The target was rabbit cathepsin K: TPDSIDYRKKGYVTPVKNQGQCGSCWAFSSVGALEGQLKKKTGKLLNLSPQNLVDCVSENYGCGGGYMTNAFQYVQRNRGIDSEDAYPYVGQDESCMYNPTGKAAKCRGYREIPEGNEKALKRAVARVGPVSVAIDASLTSFQFYSKGVYYDENCSSDNVNHAVLAVGYGIQKGNKHWIIKNSWGESWGNKGYILMARNKNNACGIANLASFPKM

The starting design was a 76-residue minibinder: ESYKERLLKAFKESFKELKKVLEGEAEVPIVRVMLMIKRVYNLIKELEREGVFTEKEADENIGEIEKLYSEYLKRR

All structures and binding outcomes described here were predicted by computation, not measured in an assay.

Mutant E25D/Y41I was predicted to roughly preserve the affinity of the starting design, which remained the baseline. In the binder's second helix, isoleucine lay against target F144 as tyrosine had, suggesting that either hydrophobic side chain could cover this ring. Binder loop position 25 made no lasting contact in either form, and new hydrogen bonds from binder N42 and K45 to target S187 brought no evident benefit.

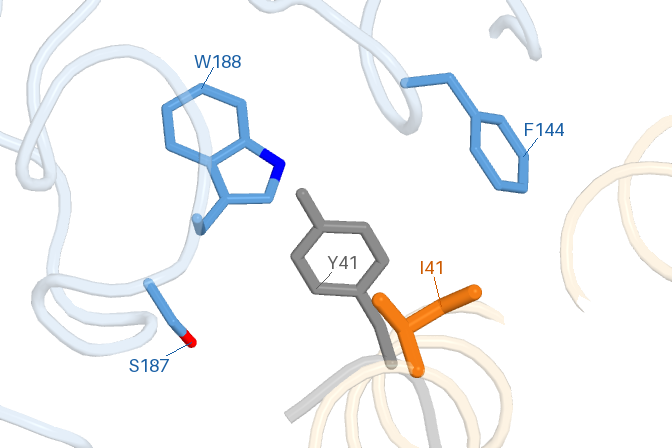
Y41I is shown with the old side chain in gray, the new one in orange, and target F144, S187 and W188 in blue. These views use one predicted model apiece and draw its polar contacts as dashes; some don't hold up in repeat predictions, and the text doesn't count them.

For I37H, predicted binding deteriorated sharply relative to the baseline. Binder I37, in helix 2, had only grazed target Q143 and F144, yet the mutant could not be placed reliably on the target. A polar ring may have been a poor fit beside F144, or may have disturbed the binder's own packing.

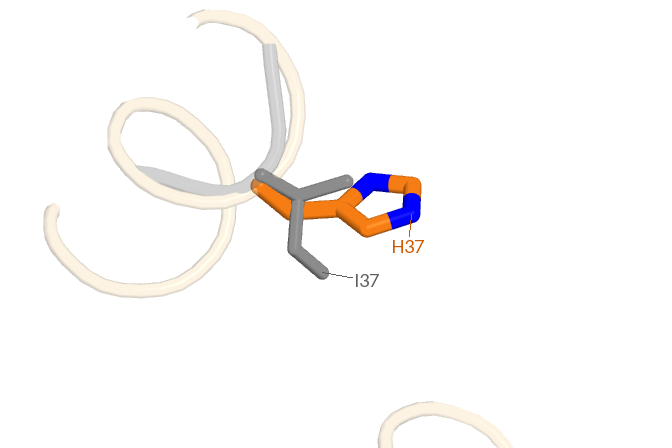
I37H is shown with the old binder overlaid on the new pose and no target residue near enough to draw.

The M34L/Y41H/L73E mutant was modelled as a far worse binder than the baseline. Binder M34 had rested against target A137, S138 and Q143, and binder Y41 against F144, while L73 in helix 3 had brushed target S138, L139 and T140. No dependable pose remained. Making two hydrophobic positions polar may have hurt, but no single substitution could be blamed.

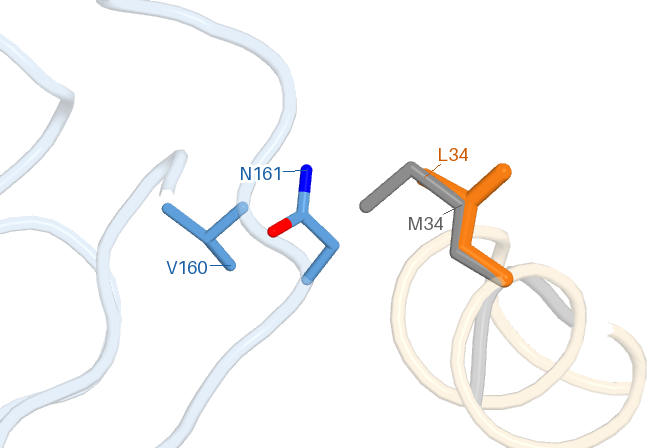
M34L is shown near target V160 and N161, with the old binder overlaid on the new pose.

Following K38P, the target was predicted to be bound far better, and this mutant became the baseline. Both lysine and proline, in helix 2, lay against target W184. Binder L35 now reached W184 too, binder M34 traded target Q143 for N161, and binder N42 replaced K45 against target S187. Proline usually strains a helix, but removing a long, charged side chain from this aromatic surface plausibly outweighed that cost.

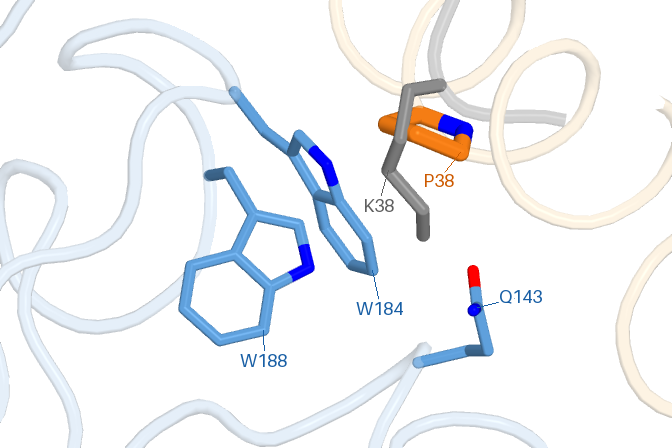
K38P is shown with target Q143, W184 and W188.

M34T/L35N/M36R was expected to weaken binding greatly. In helix 2, M34 had contacted target A137, S138 and N161, L35 had covered target Q19, Q21, C22 and W184, and M36 had only skimmed Q21. The mutant had no trustworthy pose, probably because a nonpolar stretch central to the interface had become polar all at once.

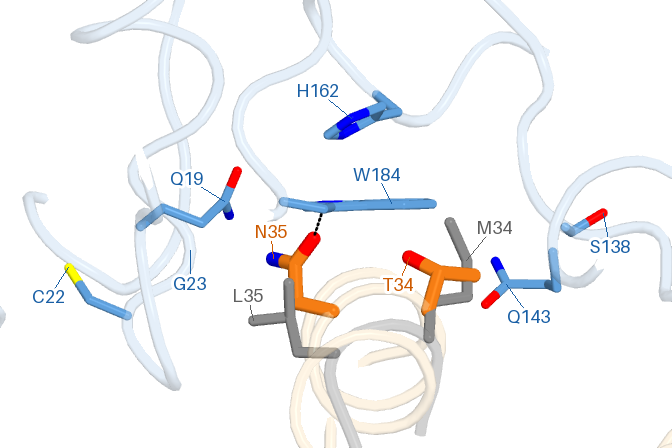
L35N and M34T are shown with target Q19, C22, G23, S138, Q143, H162 and W184.

The computed outcome of R39K was no real change in binding, and the baseline stood. Arginine in helix 2 had leaned on target Q21, whereas lysine scarcely reached it. That contact therefore seemed to matter little, at least while the side chain stayed long and positive.

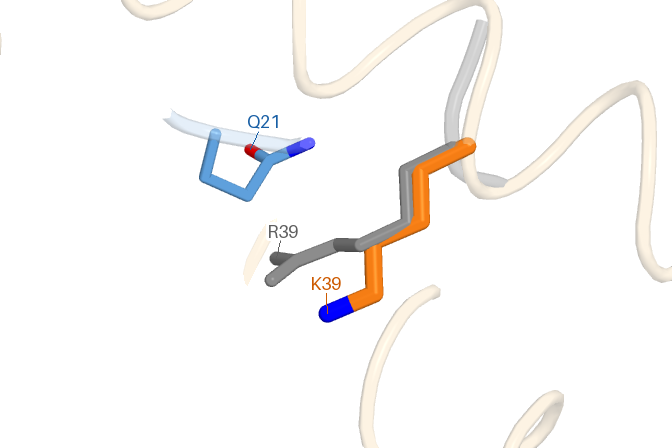
R39K is shown beside target Q21.

Mutant E25D/Y41I, now made alongside P38, was predicted to enhance affinity slightly and became the baseline. Binder position 25 still had no stable contact. Binder Y41 had touched target F144 and W188, whereas I41 kept only F144, and binder K45 settled against target S187 and hydrogen-bonded to its backbone. The smaller side chain may have let this part of the helix sit closer, although the two substitutions were not separated.

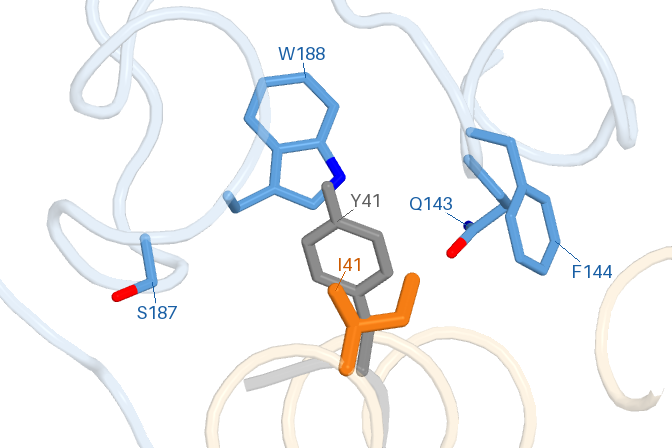
Y41I is shown with target Q143, F144, S187 and W188.

For M34Y, modelled binding fell far below the baseline. Tyrosine kept methionine's contacts with target S138 and N161 but lost A137. Although binder L35 gained target C22, binder R32 and R39 let go of target Q21, and binder L73 of target L139. The rigid ring perhaps could not fit where flexible methionine had, and so displaced the binder.

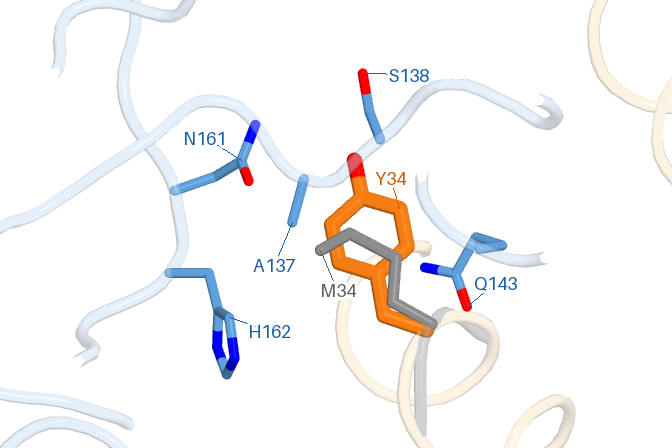
M34Y is shown with target A137, S138, Q143, N161 and H162.

The E46D/R49K mutant was predicted to be about as good a binder as the baseline and was not kept. In helix 2, R49 had hydrogen-bonded to target S187. K49 did not, but D46 formed a bond to S187 that E46 had lacked, so one polar contact may simply have stood in for another.

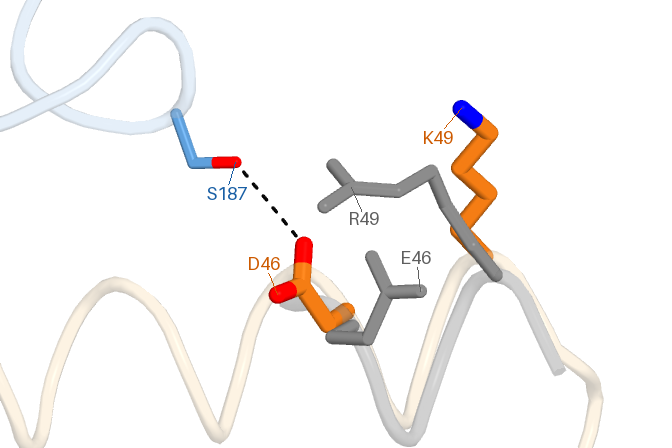
E46D and R49K are shown with target S187.

Following R32K/I44A/R49K, the target was expected to be bound slightly better, and all three helix 2 substitutions entered the baseline. The binder's arginines had hydrogen-bonded to the backbone of target Q21 and to target S187, respectively, whereas neither lysine held a contact, nor did position 44 before or after. Binder Y69 gained packing against target S138. These contacts did not readily explain the gain, but they suggested that both hydrogen bonds were dispensable.

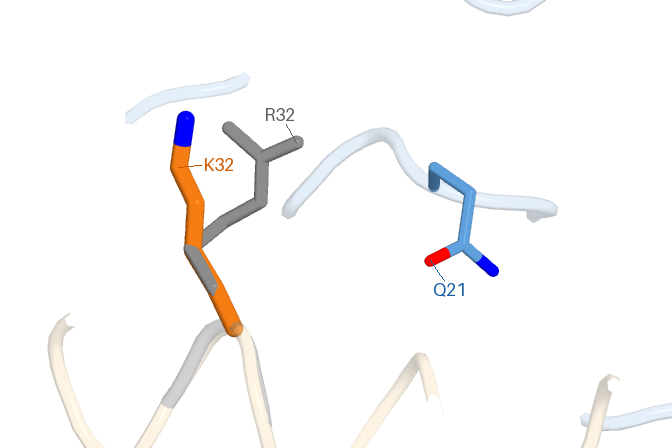
R32K is shown beside target Q21.

V31T/L35Q/R39L was expected to weaken binding severely. Binder L35 had spanned target Q19, Q21 and W184 and hydrogen-bonded to Q21 through its own backbone, whereas glutamine merely rested on Q21. In the same helix, T31 lost valine's faint contact with target N161, and L39 touched target G20 as well as Q21. Loss of the leucine beside W184 was a likely cause, though it was not tested alone.

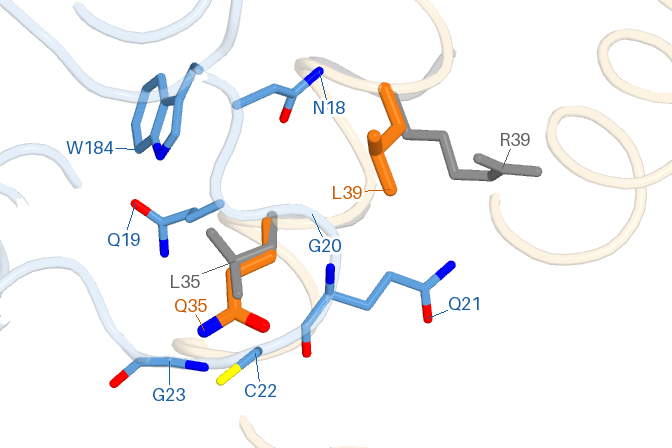
L35Q and R39L are shown with target N18, Q19, G20, Q21, C22, G23 and W184.

The predicted outcome of I30L/P38Q was a loss of binding. In helix 2, L30 met target S138 more fully than isoleucine had, and Q38 kept target W184, added W188 and hydrogen-bonded to Q143. However, binder M34 lost target A137 and N161, and binder I37 lost Q143. The new contacts apparently did not repay the disturbed packing.

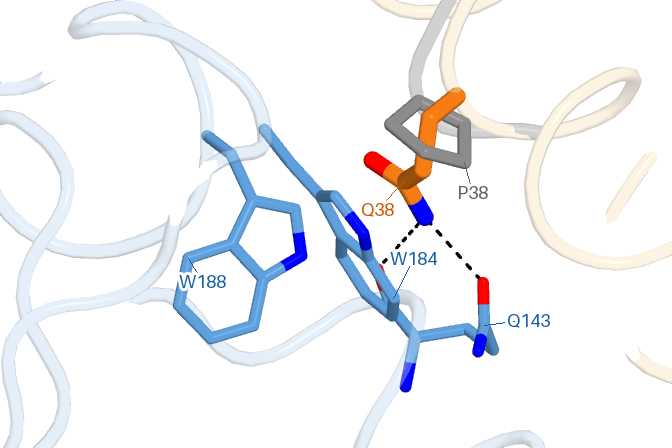
P38Q, from I30L/P38Q, is shown with target Q143, W184 and W188.

Mutant S14A/P38Q was computed to be roughly affinity-preserving, and the baseline was retained. Position 14, in helix 1, had no lasting contact with the target. Binder Q38 made the same contacts as in the preceding mutant, but binder M34 now held on to target A137. Glutamine thus seemed tolerable, hinting that the preceding loss involved I30L, unless S14A compensated here.

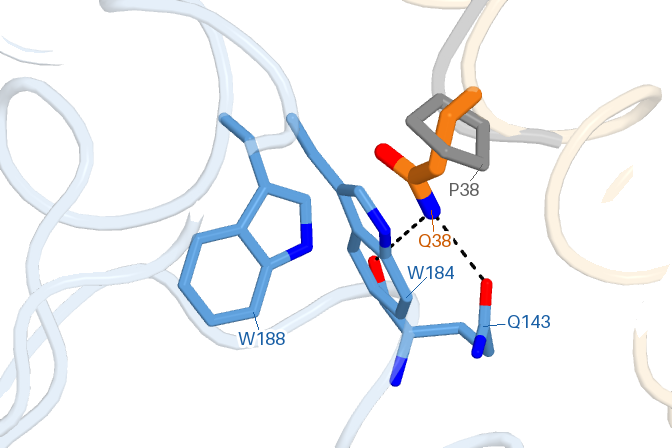
P38Q, from S14A/P38Q, is shown with target Q143, W184 and W188.

For R39F/E71K, predicted binding deteriorated greatly. Phenylalanine lay against target Q21 as arginine had, but the backbone of binder L35 lost its hydrogen bond to Q21, and binder I37 left target Q143. An aromatic ring may have suited this polar loop poorly. Position 71, in helix 3, held no target contact, although its charge reversal could have contributed.

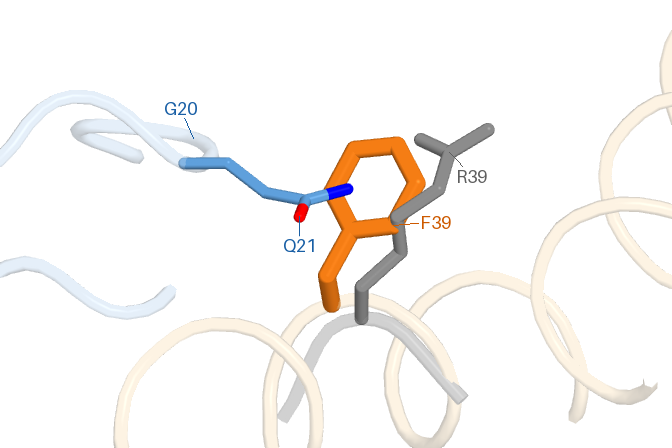
R39F is shown with target G20 and Q21.

The L35S/P38A/L68A mutant was modelled as a much poorer binder than the baseline. Binder S35 hydrogen-bonded to the backbone of target G20 but gave up leucine's contacts with Q19, Q21 and W184. Binder A38 still touched W184, and position 68 in helix 3 stayed off the interface. A polar residue at 35 was again a suspect, though shortening L68 might also have loosened the binder's fold.

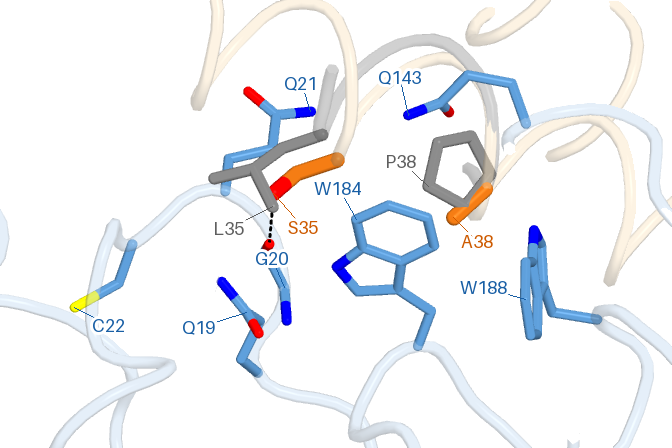
L35S and P38A are shown with target Q19, G20, Q21, C22, Q143, W184 and W188.

Following the reversion D25E/I41Y, the target was predicted to be bound less well than by the baseline. Binder position 25 again made no stable contact. Where binder I41 had sat against target F144, tyrosine only grazed F144, S187 and W188, while binder K45 lost S187 and binder I65 lost F144. Because this pair had made little difference in the starting design, its value appeared to depend on the surrounding substitutions.

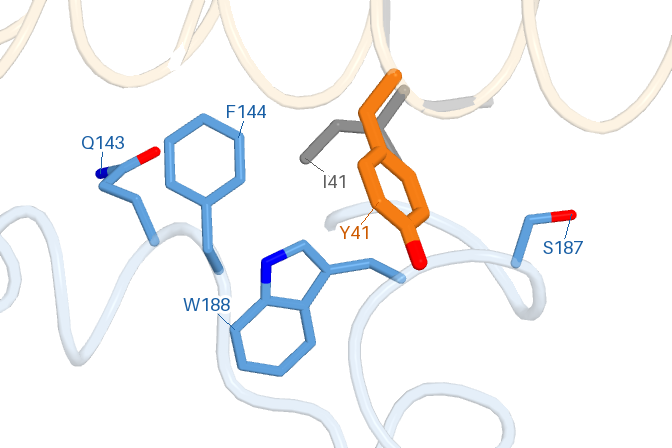
I41Y is shown with target Q143, F144, S187 and W188.

The best design overall carried E25D/R32K/K38P/Y41I/I44A/R49K, had a confidently modelled interface, and was predicted to bind far better than the starting design: ESYKERLLKAFKESFKELKKVLEGDAEVPIVKVMLMIPRVINLAKELEKEGVFTEKEADENIGEIEKLYSEYLKRR

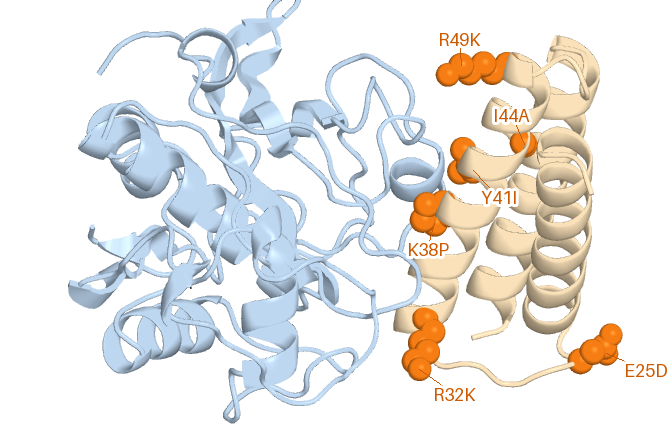
The final complex is shown with the target in pale blue, the binder in pale orange, and side chains that differ from the start as orange spheres.

Taken together, the predictions favored a largely nonpolar face on binder helix 2. It placed flexible M34 against target A137, S138 and N161, L35 against target Q19, Q21 and W184, and aliphatic I37 and I41 against target F144. At binder position 38, facing target W184, an uncharged residue seemed preferred, with proline giving the one large gain and glutamine tolerated in one combination. At the polar edge, binder N42 and K45 hydrogen-bonded to the backbone of the target loop from W184 to W188, and either arginine or lysine served at binder position 39. In helix 3, I62, I65, E66 and Y69 surrounded target F144, while Y69, S70 and L73 engaged target S138 to T140, though most of these positions were never varied.

The predictions disfavored tyrosine at binder position 34, histidine at 37 and lysine at 38. They also disfavored every combination with a polar residue at 35 or a hydrophobic one at 39. Extra hydrogen bonds were no reliable route to better predicted binding, especially when they came at the expense of nonpolar packing.